The target is a cupin type-1 domain-containing protein from Bacteroidota.

Target sequence: MLEGDPSKEGPFTVRLQMPANYTIPPHTHPTIEHVTVIEGSAYFGMGNTLNRGAAKQLKRGGYAVLPANMAHYAFSKSRAVVQVHGMGPFAITYINPADDPRNKH

Starting nanobody, numbered sequentially along the chain: QVQLQESGGGLVQAGGSLRLSCAVSGSSILLYSMDWYRQAPGKQRELVASLYIDGSTKYADSVKGRFTITRDNAKNTVYLQMNSLKPEDTAVYYCHALPPGRRDDGSYPEYWGQGTQVTVSS

A model of the two together, with the target as the first chain:
């Protein structure tokens, strides 16, 4: 289910499929991010440094709020679907710029 | 599970227009960087246009001003509007998606479509 456009002002709701063995490295967003696990499990942690042992597991129906401009990371061990809801404009800024996939292509 | 399917290619006269579509299933495109690449026979695949998560765009110099990348959130589809086509635009055009993270082995889960042929005749 989709609503809105994260690149524009206003509310948006999108769903992201996280494949197995997948990590979104430490990053920030300019706006508050609400996450709900729709399928599978996803792990969320706070801070500038990836620490898998400190992450909290969210199972199906699990919910978290990630404040604006606060560094966080996420990972999945097996396939998961996460719903992201917030206010645009939405962007991803990696704490380590080398982690940005666009810098590798 | 994430799959990309291009359509809209074909034969067109120089100066004409085409709109390519890339329908995506399995995930929302709105959290991906979406690109169009093209490959002419005997040449390396080259980046044509990019649409980033924040809505910003980038174009190859050879297509700037003539091509426009857009998306339709409701249809989970990315488009490439190609105007003022030239014979040198003849190529197979590929849709490409790049999610915000990477696998444990350091690789990126890149997704590619099968391509759609664009042929521009003089």
């Amino acid at each position: 289910m989709l609503e809105g456009d994260p690149s524009k002002e206003g509310p948006f709701t999108v769903r992201l499929q996280m494949p197995a063995n997948y990590t979104i490295p430490p990053h920030t967003h300019p706006t508050i991010e609400h996450v709900t696990v729709i399928e599978g499990s996803a792990y969320f942690g706070m801070g500038n440094t990836l620490n898998r042992g400190a992450a909290k597991q969210l199972k199906r129906g699990g919910y978290a709020v990630l404040p604006a401009n606060m560094a966080h990371y996420a990972f999945s061990k097996s396939r998961a679907v996460v719903q992201v809801h917030g206010m645009g404009p939405f962007a991803i800024t990696y704490i380590n710029p080398a982690d940005d996939p666009r810098n590798k292509h | 599970q994430v799959q990309l399917q291009e359509s809209g290619g074909g034969l067109v006269q120089a100066g004409g227009s085409l709109r390519l579509s890339c329908a995506v299933s399995g995930s929302s495109i709105l959290l991906y960087s979406m690109d169009w690449y093209r490959q002419a026979p005997g040449k390396q695949r080259e980046l044509v246009a990019s649409l980033y998560i924040d809505g910003s765009t980038k174009y190859a110099d050879s297509v700037k001003g003539r091509f426009t990348i857009t998306r339709d959130n409701a249809k989970n589809t990315v488009y490439l509007q190609m105007n003022s086509l030239k014979p040198e635009d003849t190529a197979v055009y590929y849709c490409h998606a790049l999610p915000p993270g990477r696998r444990d082995d350091g690789s990126y889960p890149e997704y590619w479509g099968q391509g759609t042929q664009v042929t521009v005749s003089s």

All structures and changes in binding described here come from computation, not experiment.

What happens in the first round, when the binder's proline 100, in CDR3, is changed to arginine?

Result: A large predicted loss. The backbone of Pro100 makes a hydrogen bond to the target's Tyr94, but with arginine the binder cannot be placed with any confidence. A long, charged side chain may be a poor substitute for a compact ring that stiffens the loop.

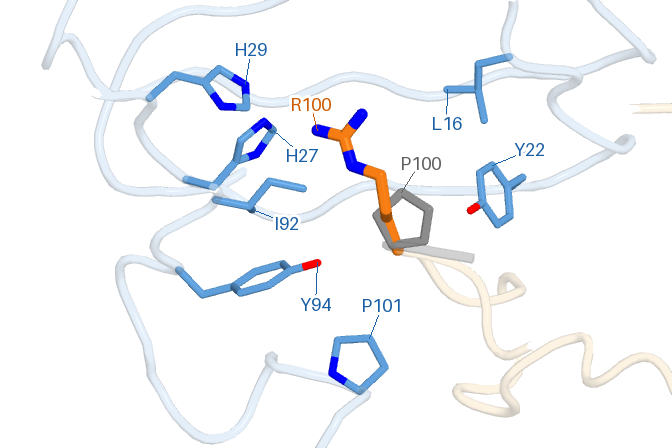
Proline 100 to arginine near the target's Tyr22, Ile92 and Tyr94, with the old side chain gray, the new one orange and target residues blue. Only one of the repeated predictions is pictured each time, with dashes for its possible hydrogen bonds; the text goes by what most predictions agree on, which may be fewer bonds.

What about two CDR3 edits together, aspartate 104 to leucine and tyrosine 108 to phenylalanine?

Result: The pair ranks worse. Leu104 keeps the backbone hydrogen bond to the target's Asn21 but gives up a salt bridge to its Arg52. Phe108 rests against the target's Pro101 and Lys104, as tyrosine did. The missing salt bridge is a plausible cause, though the two edits cannot be separated here.

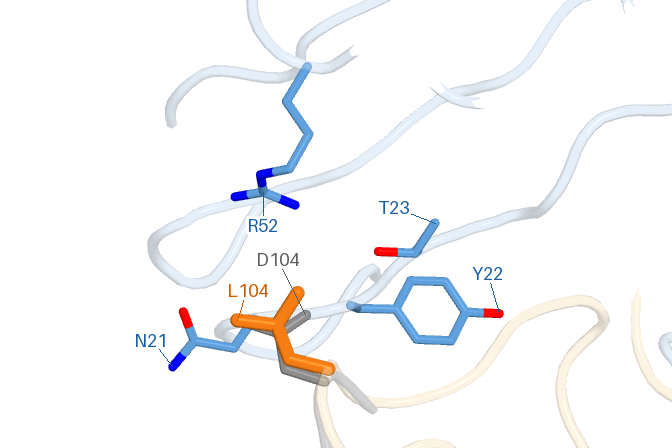
Aspartate 104 to leucine beside the target's Asn21 and Arg52.

How does tyrosine 108 to aspartate fare?

Result: No predicted change. The binder gives up its ring's contact with the target's Pro101 and gains a salt bridge to the target's Lys104. The two may roughly cancel, and the starting design stays in place.

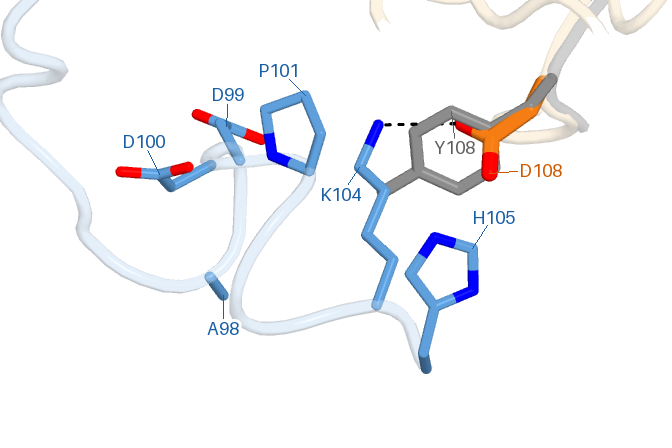
Tyrosine 108 to aspartate near the target's Pro101 and Lys104.

What does aspartate 104 to arginine do?

Result: A predicted loss. The salt bridge to the target's Arg52 gives way to two positive charges close together, which probably repel. The backbone hydrogen bond and side-chain contact with the target's Asn21 go too.

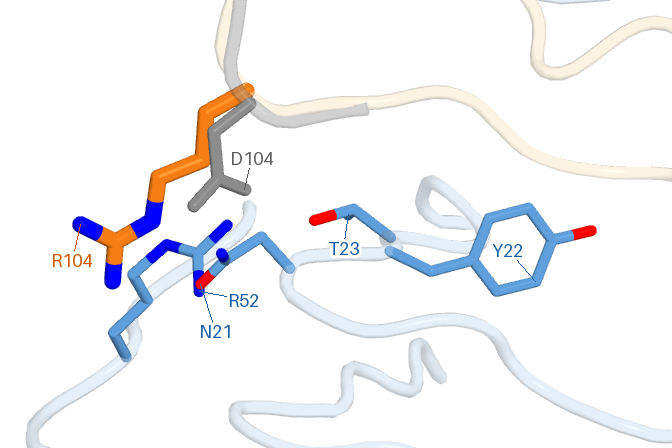
Aspartate 104 to arginine beside the target's Asn21 and Arg52.

What follows from tyrosine 32 to tryptophan in CDR1, together with arginine 103 to lysine in CDR3?

Result: The design ranks about the same, and neither edit is kept. Tyr32 touches the target's Leu16, whereas tryptophan finds no stable partner. Position 103 only grazes the target around Ala20 and Asn21 with either side chain. The binder's Arg71 also loses its bonds to the target's Asp5 and Ser7, so those contacts seem dispensable.

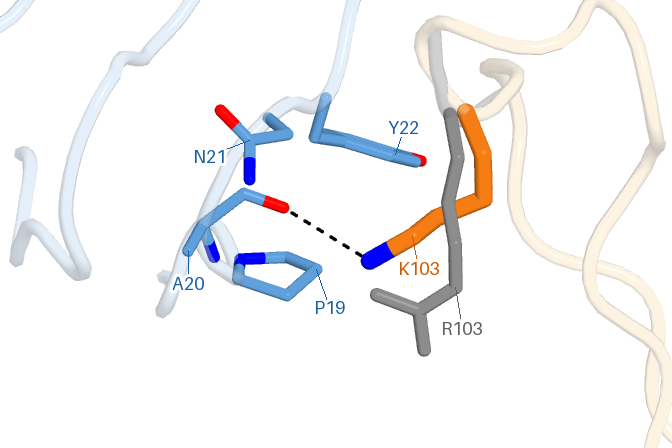
Arginine 103 to lysine near the target's Ala20 and Asn21.

And glycine 26 to serine in CDR1, with tyrosine 52 to aspartate in CDR2?

Result: The ranking holds level, so both edits are dropped. Position 26 loses its backbone hydrogen bond to the target's Gln17. Asp52 stays against the target's Arg102 and adds a salt bridge with it, which may offset that loss.

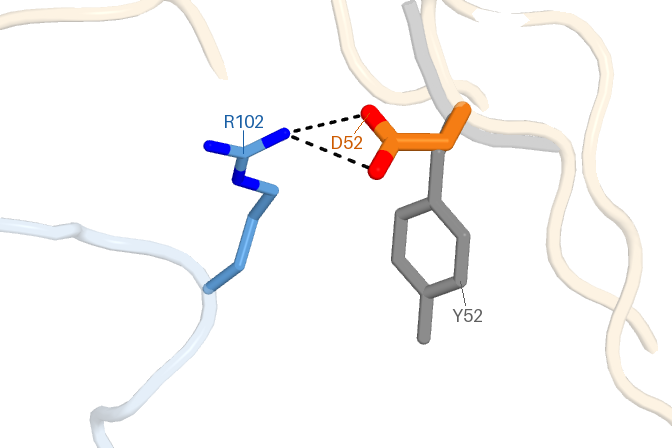
Tyrosine 52 to aspartate beside the target's Arg102.

What comes of glycine 55 to alanine, in CDR2?

Result: A predicted gain, making this the best design so far. The contacts do not explain it. Both residues only brush the target's Ser7, and the binder's Asn73 even loses a hydrogen bond to the target's Gly4. Alanine is less flexible than glycine and might steady the loop.

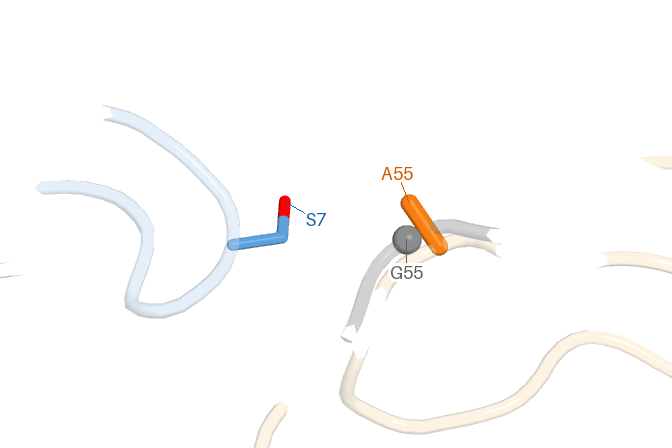
Glycine 55 to alanine near the target's Ser7.

With Ala55 in place, what does glutamate 110 to leucine do in CDR3?

Result: It ranks far worse. Glu110 forms a salt bridge with the target's Lys104, while leucine makes no lasting contact. New hydrogen bonds elsewhere, to the target's Gln17 and Thr23, do not make up the difference. An acidic side chain seems to suit this spot.

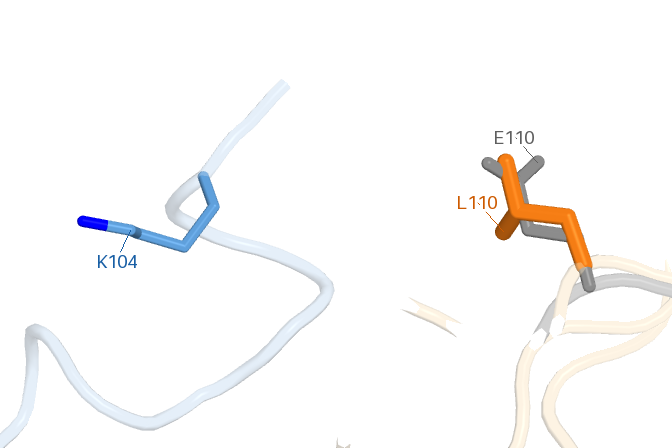
Glutamate 110 to leucine near the target's Lys104.

How does the design respond to tyrosine 32 to valine?

Result: It ranks better, and Val32 is carried forward. Where tyrosine touched the target's Leu16, valine sits against its Ile92 and Arg102. The smaller side chain appears to let CDR1 settle differently: the binder's Leu30 now reaches Leu16 and pairs its backbone with the target's Arg15, while the binder's Ser27 gives up its hydrogen bonds.

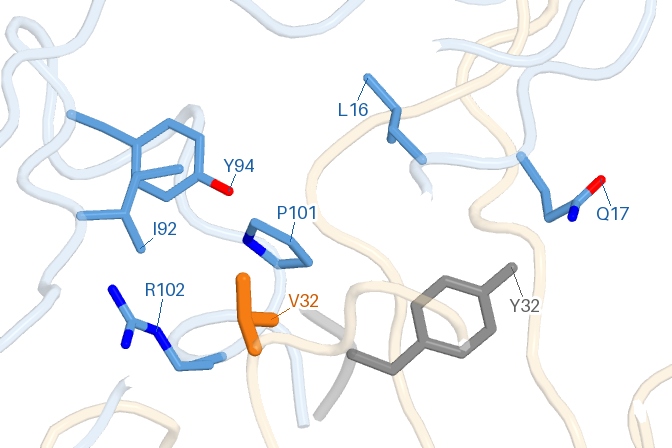
Tyrosine 32 to valine among the target's Leu16, Ile92 and Arg102.

What about isoleucine 53 to leucine, in CDR2?

Result: Predicted binding is essentially unchanged, and Ile53 stays. Leucine keeps the contacts with the target's Pro6 and Phe90 and extends to its Ala91 and Ile92. This nonpolar patch seems to accept either shape, and touching more of it brings no clear benefit.

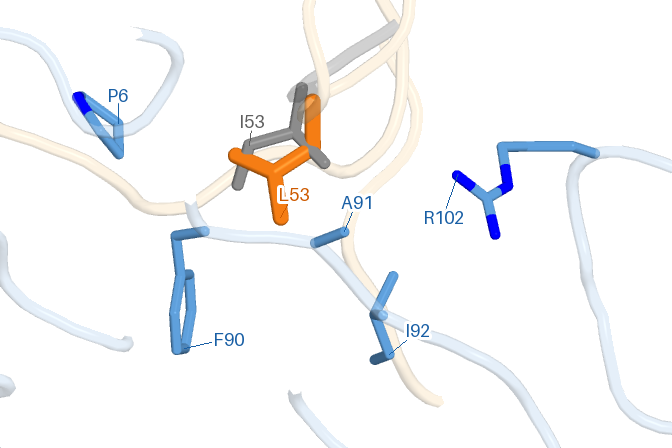
Isoleucine 53 to leucine near the target's Pro6, Phe90, Ala91 and Ile92.

Where does isoleucine 29 to threonine, in CDR1, lead?

Result: To a predicted gain, so Thr29 joins the best design so far. Both residues lie against the target's Gln17, but threonine also makes a hydrogen bond to its backbone. Threonine has a branched shape like isoleucine's plus a hydroxyl, which probably suits the polar edge of this strand.

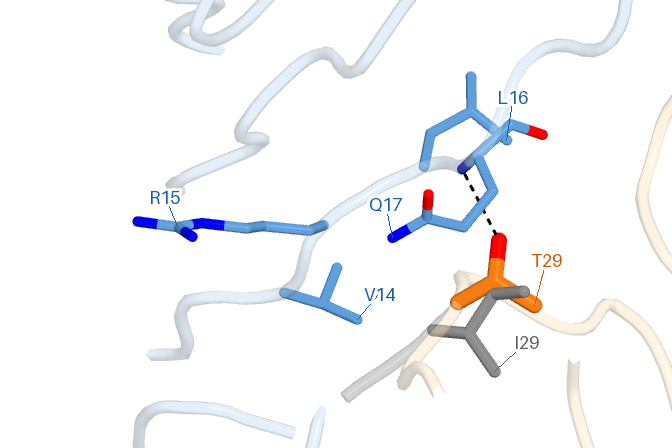
Isoleucine 29 to threonine beside the target's Gln17.

Next door, what is the effect of leucine 30 to glutamate?

Result: The edit ranks worse. Leu30 nestles against the target's Val14, Leu16 and Phe90 and makes a backbone hydrogen bond with its Arg15. Glutamate keeps only the Leu16 contact, and the binder's Thr29 loses hold of the target's Gln17. A charged group is probably a poor match for this hydrophobic surface.

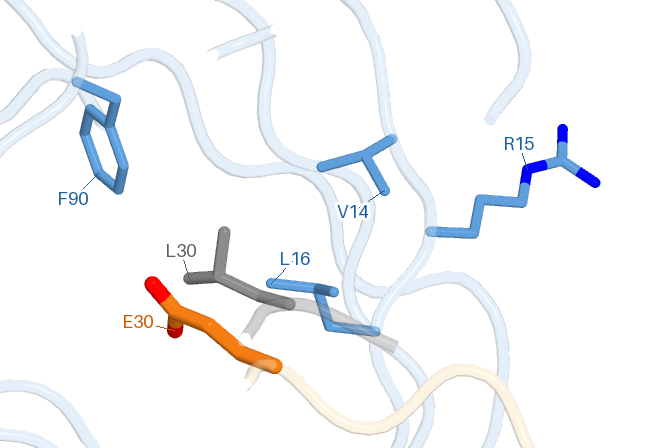
Leucine 30 to glutamate near the target's Val14, Leu16 and Phe90.

What happens with leucine 98 to glutamine, in CDR3?

Result: It ranks about level and is set aside. Leucine touches the target's Pro101 and Arg102. Glutamine lets go of Arg102 but adds hydrogen bonds to the target's His105 and the backbone of Pro101, apparently an even trade.

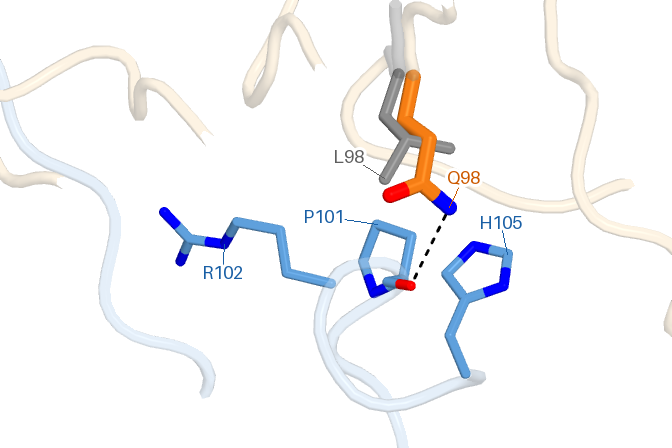
Leucine 98 to glutamine near the target's Pro101, Arg102 and His105.

And leucine 98 to glutamine combined with glutamate 110 to aspartate?

Result: A predicted gain, and both edits are kept. Gln98 here simply leans on the target's Pro101. Glu110 has by now lost steady contact with the target, and Asp110 has none either. Elsewhere, the binder's Tyr37 meets the target's His105, and the binder's Arg103 bonds to the backbone of the target's Ala20. Since Gln98 alone was neutral, the gain likely comes from Asp110 or the combination, by an indirect route.

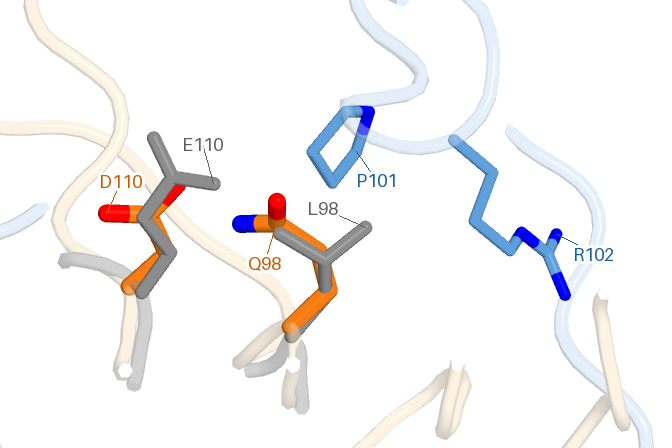
Leucine 98 to glutamine and glutamate 110 to aspartate, with the target's Pro101 and Arg102.

How does aspartate 104 to serine compare?

Result: No predicted gain or loss, and Asp104 remains. In the best design so far, the aspartate no longer bridges to the target's Arg52, so serine has less to replace, and it keeps the backbone hydrogen bond to the target's Asn21. A small polar residue may be enough here.

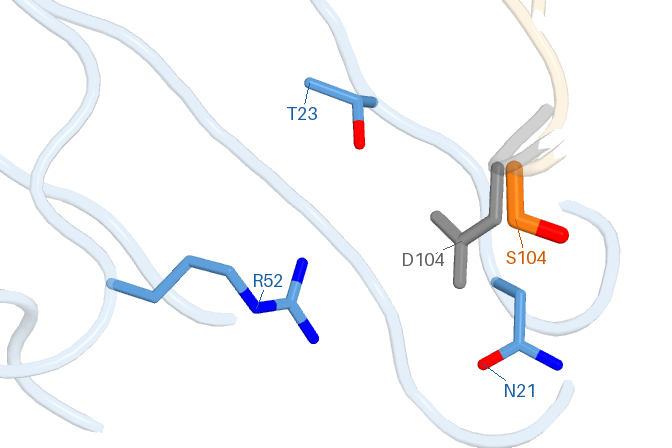
Aspartate 104 to serine near the target's Asn21 and Arg52.

What does glycine 101 to alanine bring in CDR3?

Result: A predicted loss. Alanine touches the target's Tyr22 but lacks the backbone hydrogen bond that glycine makes to it. Over in CDR1, the binder's Thr29 slips off the target's Gln17. Even a methyl group may be enough to disturb the close approach that glycine allows.

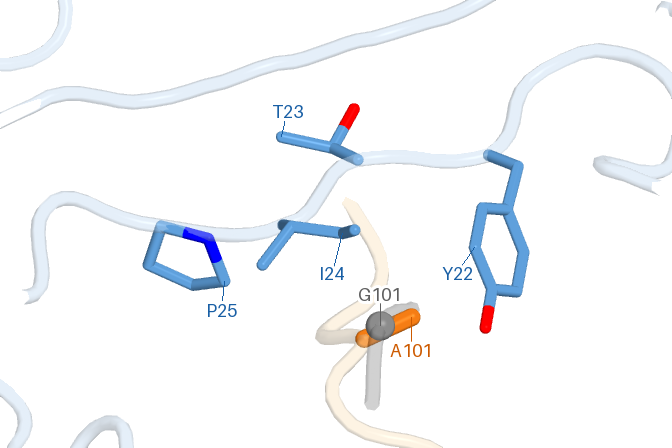
Glycine 101 to alanine beside the target's Tyr22 and Thr23.

What about proline 100 to methionine?

Result: The design ranks far worse. Methionine keeps the hydrogen bond to the target's Tyr94 and the contact with its Ile24, and swaps its Leu16 for Phe90 and Ile92. But the binder's Thr29 and Leu30 lose their hydrogen bonds to the target's backbone. With arginine also faring badly, proline's compact, rigid shape seems to matter more than hydrophobicity alone.

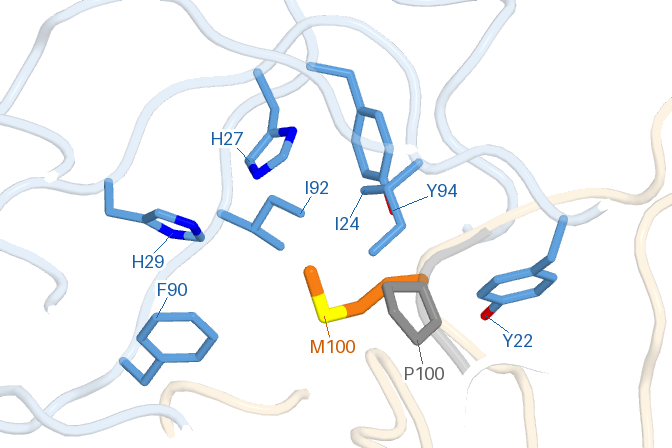
Proline 100 to methionine among the target's Ile24, Phe90, Ile92 and Tyr94.

How does serine 33 to tryptophan, in CDR1, turn out?

Result: As a large predicted loss. Serine touches the target's Arg102, and tryptophan reaches its Pro101 as well. However, the binder's Leu30, Val32 and Tyr37 lose contact with the target's Leu16, Arg102 and His105, respectively. The bulky ring probably props the two surfaces apart.

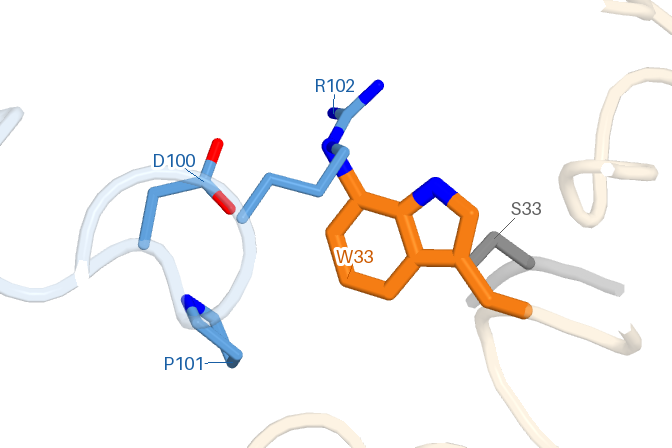
Serine 33 to tryptophan beside the target's Pro101 and Arg102.

What happens on changing leucine 30 to serine?

Result: It ranks far worse. Serine still touches the target's Leu16 but loses its Val14 and the backbone pairing with its Arg15. The binder's Thr29 again comes away from the target's Gln17. Together with the glutamate result, this suggests that a sizeable hydrophobic side chain here anchors CDR1.

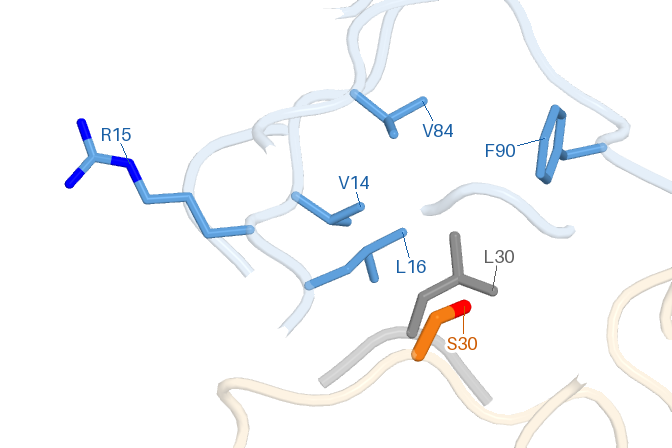
Leucine 30 to serine near the target's Val14, Arg15 and Leu16.

The best design overall carries five edits: isoleucine 29 to threonine, tyrosine 32 to valine, glycine 55 to alanine, leucine 98 to glutamine and glutamate 110 to aspartate. It ranks far better than the start, and its interface is predicted with confidence.

Final sequence: QVQLQESGGGLVQAGGSLRLSCAVSGSSTLLVSMDWYRQAPGKQRELVASLYIDASTKYADSVKGRFTITRDNAKNTVYLQMNSLKPEDTAVYYCHAQPPGRRDDGSYPDYWGQGTQVTVSS

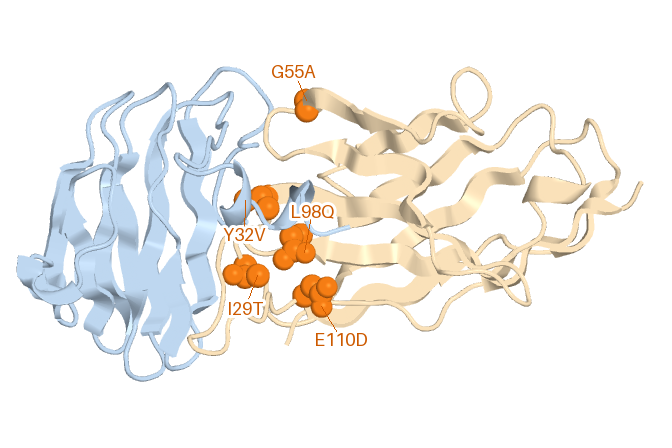
The final complex, with the target pale blue, the binder pale orange and the side chains that differ from the start as orange spheres.

The predictions favor a binder that holds this target with both CDR1 and CDR3. In CDR1, they favor leucine at 30 against the target's Val14 and Leu16, threonine at 29 bonding to its Gln17 backbone, and small side chains at 32 and 33 beside its Arg102. In CDR3, they favor keeping Pro100 and Gly101, which bond to the target's Tyr94 and Tyr22 as the loop goes on to pair with the backbone of its Asn21 and Thr23. Aspartate or serine suits binder position 104, and an acidic residue suits 110. Alanine is preferred to glycine at 55, though the contacts do not show why.

The things to avoid in the binder are polar or charged residues at 30, bulk at 33, long side chains at 100, any side chain at 101, positive charge at 104 and leucine at 110. An added contact is seldom a predicted gain if it comes at the cost of the hydrogen bonds between CDR1 and the target's strand.